Editing a 63-residue minibinder against Sinocyclocheilus ribonuclease H

Target, ribonuclease H (possibly a single domain of the protein): LTSLLKKDEPFVWSESQDTAMRMPTAYVDGCSYNQQGNLKAGAGVVWLNNDPCPPQQFKLGPHSSQYAEIAAILITLQFAASHNIKELFICTDSNYARLSFTCHLAGWKQNGFKTANNKPVKHQELFQACEAIVTEHDMIVYWKKVRGHSRQPGQDKDLNDQTDAIAKAGALHGES

Starting binder: MKKEIRKVERKLMKRLRRKGAKDIQFFIKLSKDSKNSIFVSFYFRFYIGDDEVEVFVTVRVKK

Here is the predicted structure of the unmutated complex.
């Protein structure tokens, strides 16, 4: 989800400080481990240059990896909103998350969050919570694709790997 | 309506260019909700340096 305009101002973006130099970048990851049928999910958020804060680690409980991936994004948006961050980059290696927000969400909003088989969209509650935050705070999310091998290992890979490790630690060691 | 959509498009394009966006491609889709409100969705794909970036924005259009 990128954004929606307010009801009575369809052509007015919030007047940003267009010359603002700072746009935080969050690397986001969720994971889940299966221990004898018991799922343990976790999330990690790493902010480029620790701006606005150091890495964040979360225990999510008994959920799937897809749940964890979207929950990690929700957590990032909640944190951004609480710090009055209106524009941010989100980096994820999850095609499920990225495509859900950039390709599918509009259709889901139109059809009441139903799949082609007329069943509720998986994790509908998380997507709706994300959309509510983006709308309420007039946010713009810039989905930055993690580049593959065509770029040498570098900052994106390092921060994505760090975020993966933090998500795993959240799932296994927690913040109970 | 067409004028309003173009105004939003120009504002968005200006904002993106100020952030260094290059090779901007965008797509516009119209949709209605169950109450006949009209929405315009903009999908942008562009580069900032070598980074590929996507932005999706939906706006409500007054009749």
């Amino acid at each position: 989800l990128t954004s929606l305009l307010k009801k009575d101002e369809p052509f007015v973006w919030s007047e940003s400080q267009d010359t603002a130099m700072r746009m935080p970048t969050a690397y986001v990851d969720g994971c889940s481990y299966n221990q004898q049928g018991n799922l343990k999910a976790g999330a990690g958020v790493v902010w480029l240059n620790n701006d606005p804060c150091p890495p964040q680690q979360f225990k999510l409980g008994p959920h799937s990896s897809q749940y964890a991936e979207i929950a990690a994004i929700l957590i990032t948006l909640q944190f951004a909103a609480s710090h009055n961050i209106k524009e941010l980059f989100i980096c994820t290696d999850s095609n499920y998350a990225r495509l859900s927000f950039t390709c599918h969400l509009a259709g889901w909003k139109q059809n009441g969050f139903k799949t082609a088989n007329n069943k509720p969209v998986k994790h509908q509650e998380l997507f709706q919570a994300c959309e509510a935050i983006v709308t309420e705070h007039d946010m713009i999310v810039y989905w930055k694709k993690v580049r593959g091998h065509s770029r040498q290992p570098g900052q994106d890979k390092d921060l994505n790997d760090q975020t993966d490790a933090i998500a795993k630690a959240g799932a296994l060691h927690g913040e109970s | 309506m067409k004028k309003e959509i173009r105004k939003v498009e120009r504002k968005l394009m200006k904002r993106l260019r100020r952030k260094g966006a290059k090779d901007i491609q965008f797509f516009i889709k119209l949709s209605k909700d169950s109450k006949n409100s009209i929405f315009v969705s903009f999908y942008f794909r562009f580069y900032i340096g070598d980074d590929e970036v996507e932005v999706f924005v939906t706006v409500r259009v007054k009749k």

The site combined a target strand, running from I140 to K145, with the neighboring strand residues E87 and F89 and a helical stretch from R98 to Q110. The binder had one helix and three strands, and its third strand paired with the target's through backbone hydrogen bonds, binder E52 to target K145 and binder E54 to target W143. Binder I48 and V53 lay against target F89, while the binder's helix reached target W13, E87 and Y142.

All structures here, and all verdicts on whether binding rose, fell or held, came from computation rather than measurement. Every edit was to the binder, and each mutant was built on the running best, initially the starting sequence.

1. F39E — predicted call: much better. On the binder's second strand, F39 had made no lasting contact with the target, whereas E39 formed a salt bridge with target K109. The likely reason for the gain was that an idle aromatic had become an acid within reach of a lysine. Binder S31 stopped packing against target Q110, although its backbone hydrogen-bonded to that residue. This mutant became the running best.

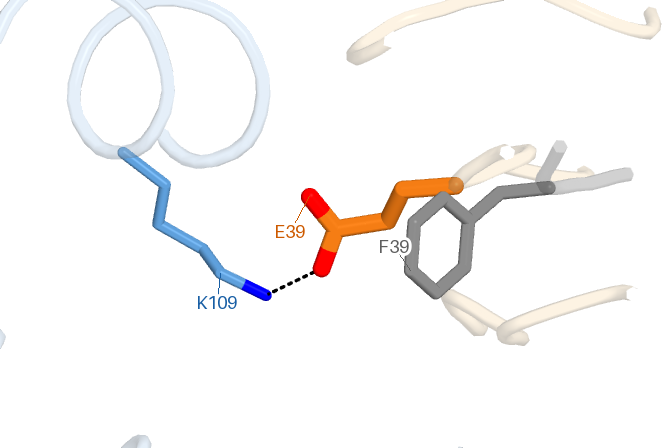
F39E beside target K109, with the old side chain in gray, the new one in orange and the target in blue. These views use one predicted model apiece and draw its polar contacts as dashes; the text counts only contacts that most of the models share.

2. Think of R15K, S31N and R60K together as a predicted upgrade to binding. In the binder's helix, K15 kept the arginine's salt bridge to target E87 and traded contact with target W13 for I140. On the first strand, N31 only grazed target A106 and Q110, losing the backbone hydrogen bond, but nearby binder K29 now rested on A106 and hydrogen-bonded to Q110. On the third strand, K60 gave up the arginine's faint contact with target T2 and L5. No single edit could be credited, and all three were carried forward.

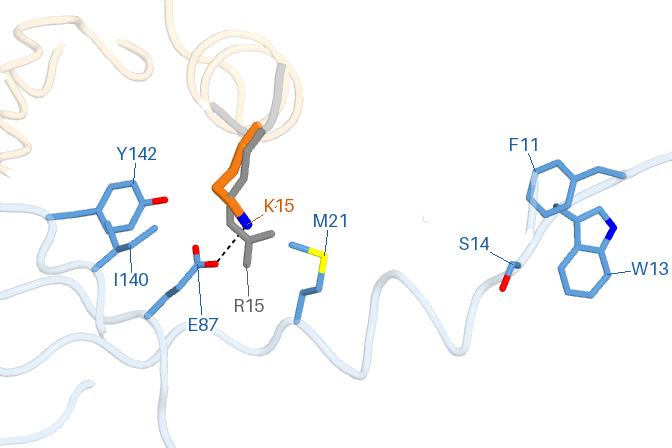
R15K with target residues including W13, E87, I140 and Y142.

3. Swapped into the running best, K29T, I48L and E54Y were predicted to impair binding severely. The shorter T29 hardly reached target A106 and Q110, while L48, on the second strand, still met target F89. Y54 lay against target R98 and T102 and kept the backbone bond to W143, but offered R98 a hydrogen bond in place of a salt bridge. The binder shifted, and its E39 lost the bridge to target K109. Weaker polar anchoring may have been responsible, though the edits could not be separated.

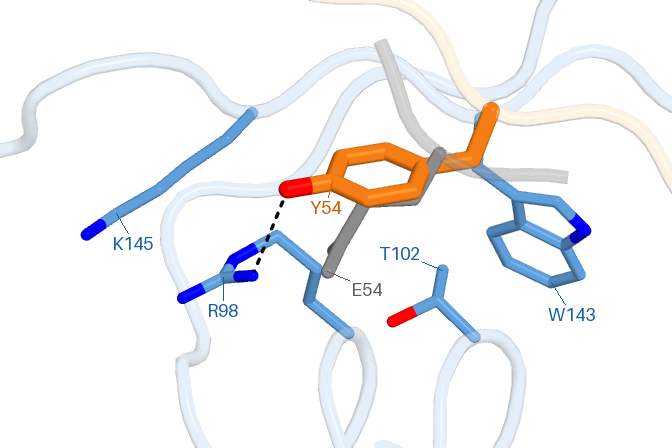
E54Y with target R98, T102, W143 and K145.

4. Relative to the running best, K29L, I48F and V53Q made the predicted interaction far weaker. No reliable bound arrangement emerged, so there were no new contacts to read. Binder I48 and V53 had both covered target F89, and a bulky ring next to a polar amide may have suited that greasy patch poorly. Leucine also could not supply the hydrogen bond from binder K29 to target Q110.

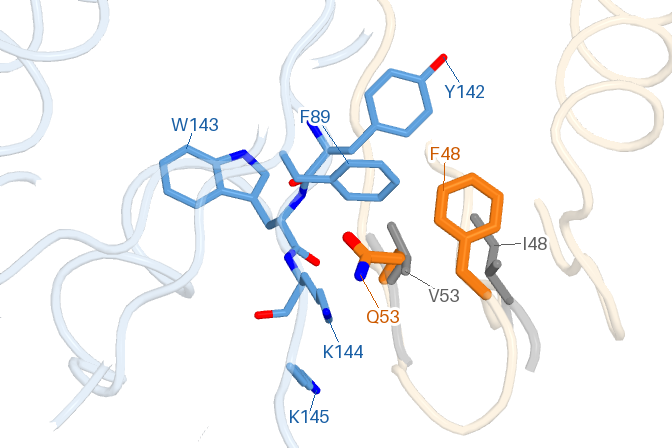
V53Q and I48F, laid onto the earlier design's pose, with target F89 and Y142 through K145.

5. K19M, E52L and E54Y — predicted call: much worse. Each edit removed a salt bridge: binder K19 to target E87, binder E52 to target K145, and binder E54 to target R98. The replacements still made contact, M19 with target F89 and Y142, L52 with K145, and Y54 with R98 and T102. The backbone pairing survived too, but the binder moved and its K29 left target A106 and Q110. The added packing apparently did not repay the lost charge pairs.

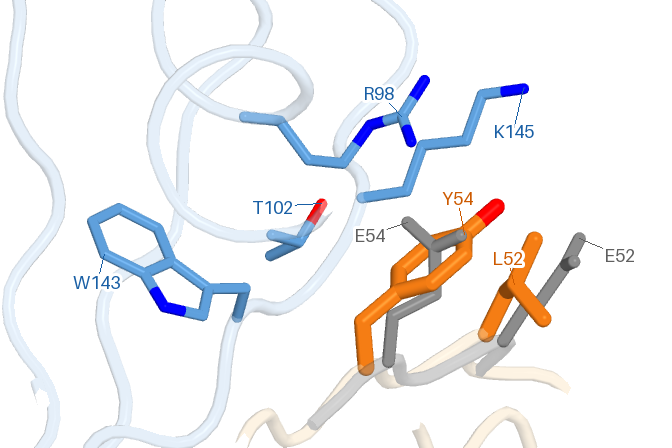
E54Y and E52L near target R98, T102, W143 and K145, with the old binder laid onto the new pose.

6. Think of V57F as a large predicted downgrade to binding. Neither side chain at this third-strand position held a steady contact with the target, so direct contacts did not explain the result. The binder did shift: its L12 and K15 moved against target W13, its L16 left target Y142, and its K19 lost the bridge to target E87. Perhaps the larger ring disturbed how the binder's helix sat on its own sheet.

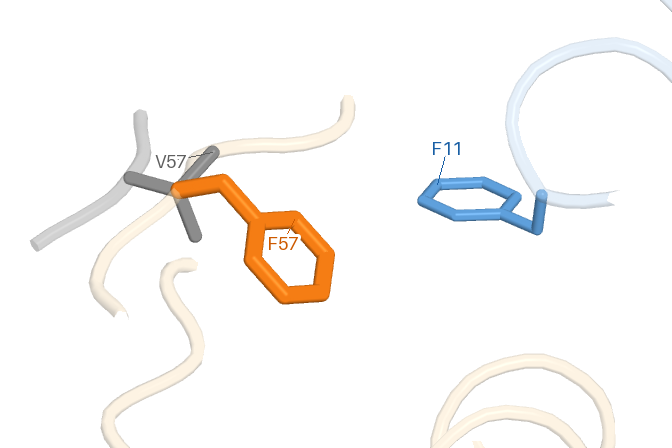
V57F with target F11.

7. Swapped into the running best by itself, E54Y was predicted to impair binding. Tyrosine kept the backbone bond to target W143 and leaned on target R98 and T102, but the salt bridge was gone. The binder shifted as well, breaking the contacts of its L16, K29 and E39 with target Y142, A106 and K109, respectively. Either the missing charge or the ring's bulk could have been the cause. This edit had probably contributed to the losses in mutants 3 and 5.

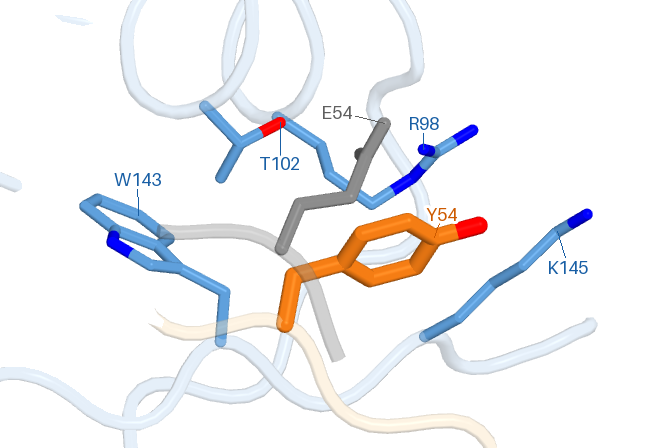
E54Y with target R98, T102, W143 and K145.

8. Relative to the running best, L30N, D51S and V53A made the expected interaction much weaker. N30, on the first strand, gained contact with target A106, where leucine had only brushed Q110. S51, on the third strand, gave up a salt bridge to target K144 but replaced an unfavorable approach to target D156 with a hydrogen bond. A53 was too small to keep the valine's packing against target F89 and Y142, and the binder slid. That loss of nonpolar contact was a plausible cause, though it was not tested alone.

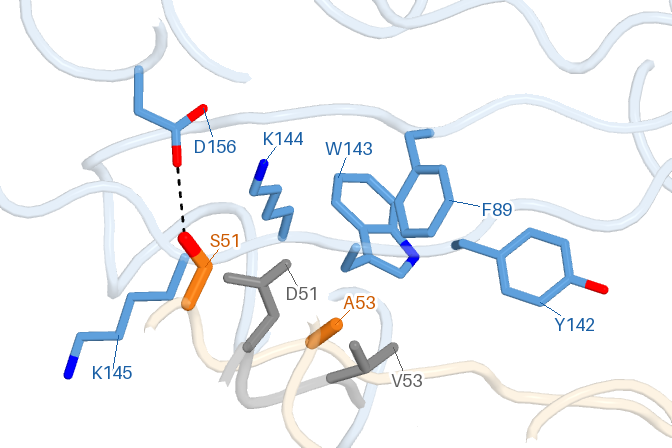
D51S and V53A with target F89, Y142 through K145, and D156.

9. K15R, I48K and F56Q — predicted call: far worse. The restored R15 kept the bridge to target E87 and returned from target I140 to W13. K48 scarcely met target F89, and Q56, on the third strand, lost the phenylalanine's contact with target A106 and merely skimmed F101 and T102. In the shifted pose, binder L16 and K19 also left target Y142. Making two hydrophobic positions polar seemed a likelier problem than the conservative change in the helix.

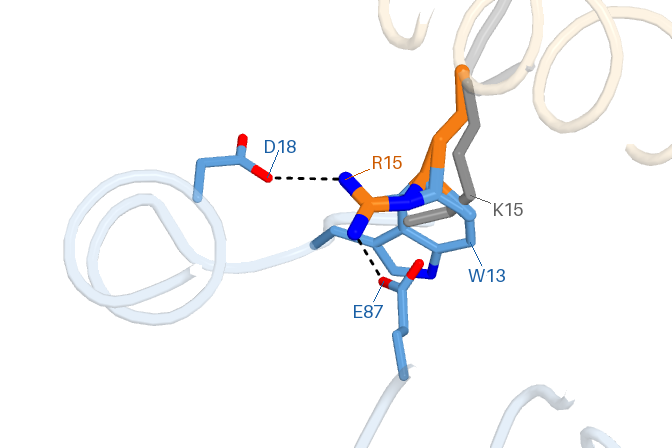
K15R near target W13, D18 and E87, with the old binder laid onto the new pose.

10. Think of F56T as a predicted downgrade to binding. Threonine made a hydrogen bond to the backbone of target T102 but gave up the ring's contact with target A106. The binder moved, its L16 leaving target Y142 and its K29 leaving A106 and Q110. This suggested that nonpolar bulk was worth more at position 56 than a small polar contact.

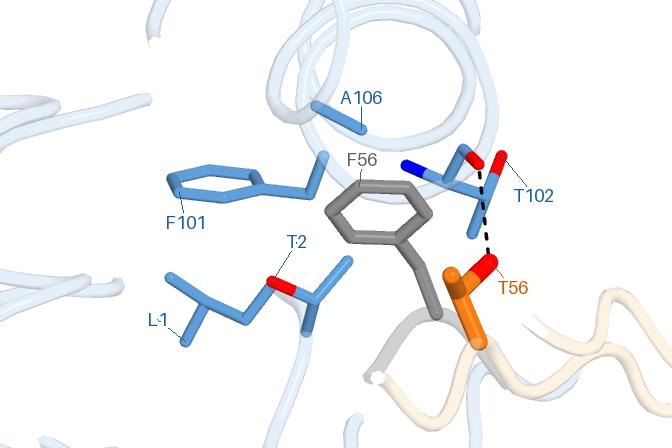
F56T with target residues including F101, T102 and A106.

11. Swapped into the running best, K29S, N31S and E54D were predicted to impair binding sharply. S29 lost the hydrogen bond to target Q110 and only brushed A106, while S31 settled against Q110. D54 kept all of the glutamate's listed partners, including the salt bridge to target R98, but binder E52 lost its bridge to target K145. Keeping an acid at position 54 was therefore not enough. The shorter reach at 29, at 54 or at both may have mattered.

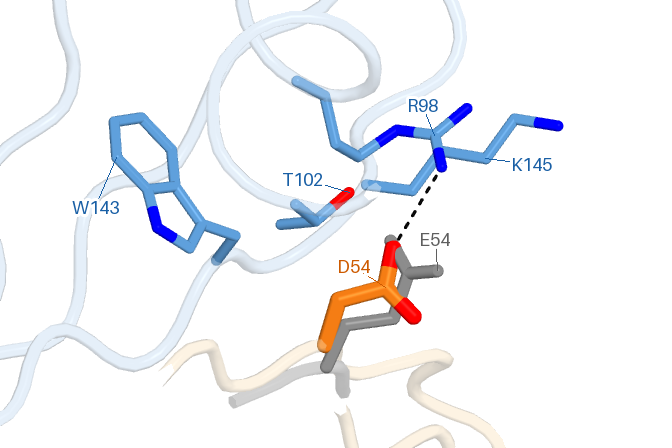
E54D with target R98, T102, W143 and K145.

12. Relative to the running best, E54R made the modelled interaction far weaker. The binder could no longer be placed on the target with any certainty. Glutamate had paired with target R98, and target K145 was also close, so an arginine here probably met repulsion from both.

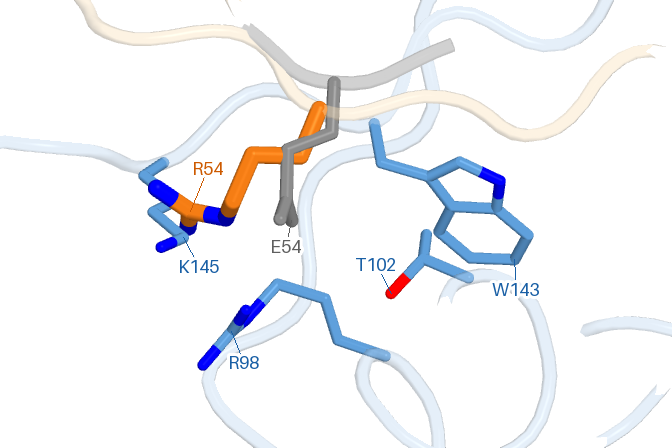
E54R, laid onto the earlier design's pose, with target R98, T102, W143 and K145.

13. E54W, V55E and T58D — predicted call: much worse. Again no dependable complex emerged. All three edits lay on the pairing strand, where binder E54 had bridged to target R98, V55 had rested on target Y142, and T58 had grazed target K109. Tryptophan may have been too bulky at 54, and an acid was a doubtful partner for the face of Y142, but neither effect was isolated.

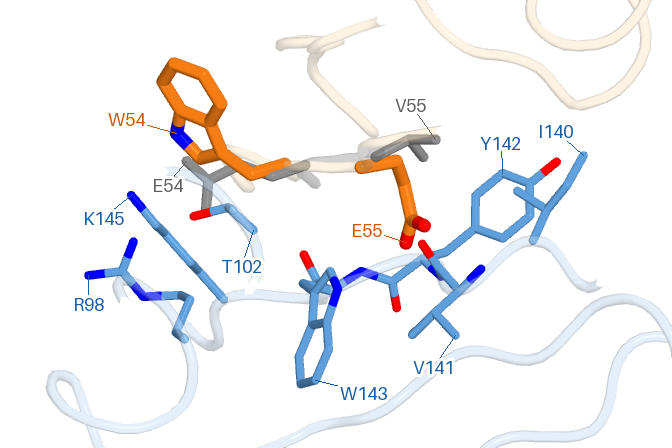
E54W and V55E, laid onto the earlier design's pose, with target residues including R98, T102, Y142 and W143.

14. Think of V8I as a roughly neutral edit for predicted binding. In the binder's helix, valine had no steady target contact, and the longer isoleucine reached target L5. Binder K11 and K15 picked up target F11 and W13, while binder K62 came near the like charge of target K6. These peripheral changes may have been minor or may have cancelled out, and the edit was not kept.

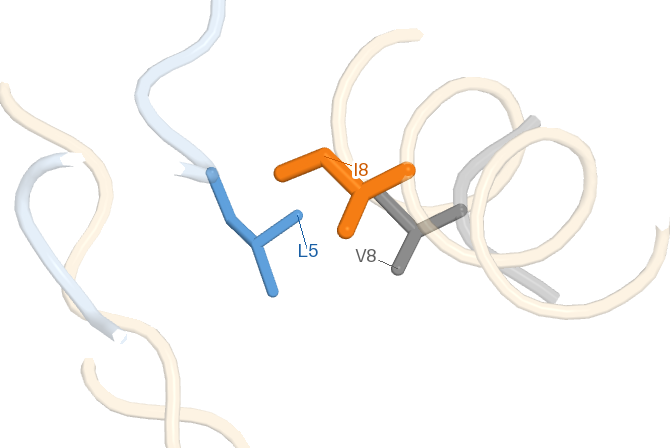
V8I with target L5.

15. Swapped into the running best alone, I48K was predicted to impair binding severely. Isoleucine had sat against target F89, and lysine made only glancing contact with it, with no other notable change at the interface. The patch appeared to need a nonpolar partner rather than a flexible, charged one. This edit alone could have accounted for the loss in mutant 9.

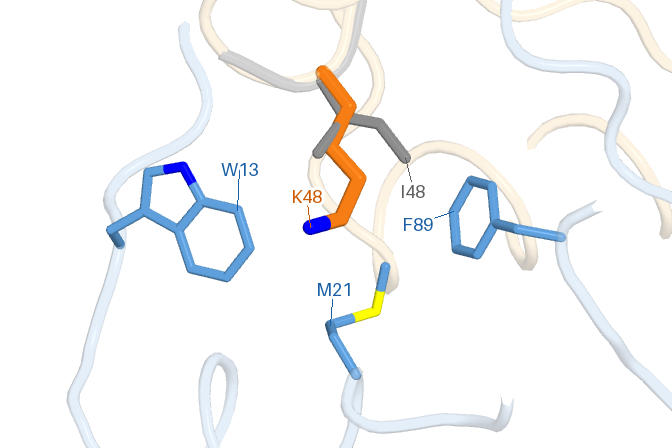
I48K near target W13, M21 and F89, with the old binder laid onto the new pose.

16. Relative to the running best, D51S, E54I and F56W made the predicted interaction stronger. S51 stayed against target K144, shedding both the salt bridge and the like-charge approach to target D156. I54 gave up the bridge to target R98 but kept the contact with T102 and the backbone bond to W143, as suited a compact, strand-favoring residue. Where F56 had rested on target A106, W56 nestled among target F101, L105, V134, V141 and W143, and its backbone bonded to V141, extending the strand pairing. The binder shifted, and its K29 exchanged the hydrogen bond with target Q110 for one with the backbone of C103. Burial of the tryptophan was an appealing explanation, but no edit was isolated. All three were kept.

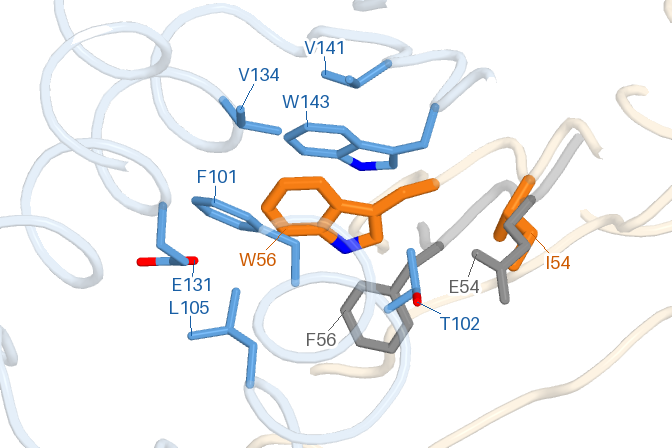
F56W and E54I with target residues including F101, T102, L105, V134, V141 and W143.

Mutant 16 was the best design overall and was predicted to bind far better than the start, with a confidently modelled interface. It carried R15K, S31N, F39E, D51S, E54I, F56W and R60K.

Final binder: MKKEIRKVERKLMKKLRRKGAKDIQFFIKLNKDSKNSIEVSFYFRFYIGDSEVIVWVTVKVKK

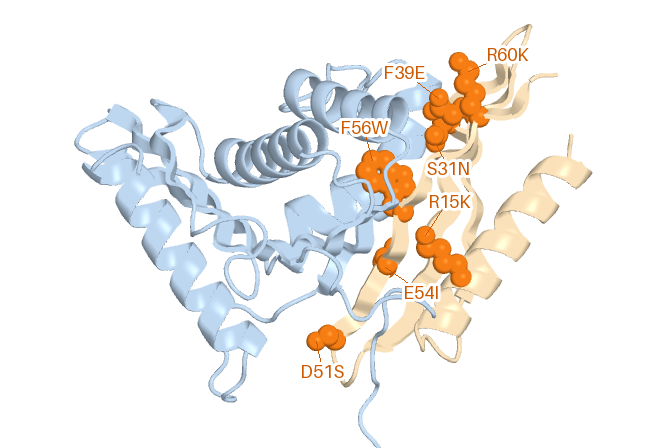
The final complex, with the target in pale blue, the binder in pale orange and the side chains that differ from the start as orange spheres.

For this target, the predictions favored a binder strand whose backbone at positions 52, 54 and 56 paired with target K145, W143 and V141. Around it they favored hydrophobic side chains: isoleucine at 48 and valine at 53 over target F89, L16 and V55 against target Y142, and a large aromatic at 56, with tryptophan reaching the pocket around target F101, L105 and W143. At the edges they favored an acid at 39 for target K109, lysines at 15 and 19 for target E87, and a long hydrogen-bond donor at 29, although only the acid was tested alone.

Position 54 accepted glutamate or, alongside S51 and W56, isoleucine, so the bridge to target R98 was dispensable in that setting. The predictions argued against arginine or a large ring at 54, lysine at 48, a small polar residue at 56 and phenylalanine at 57. Less directly, they also argued against shrinking position 53 or making it polar.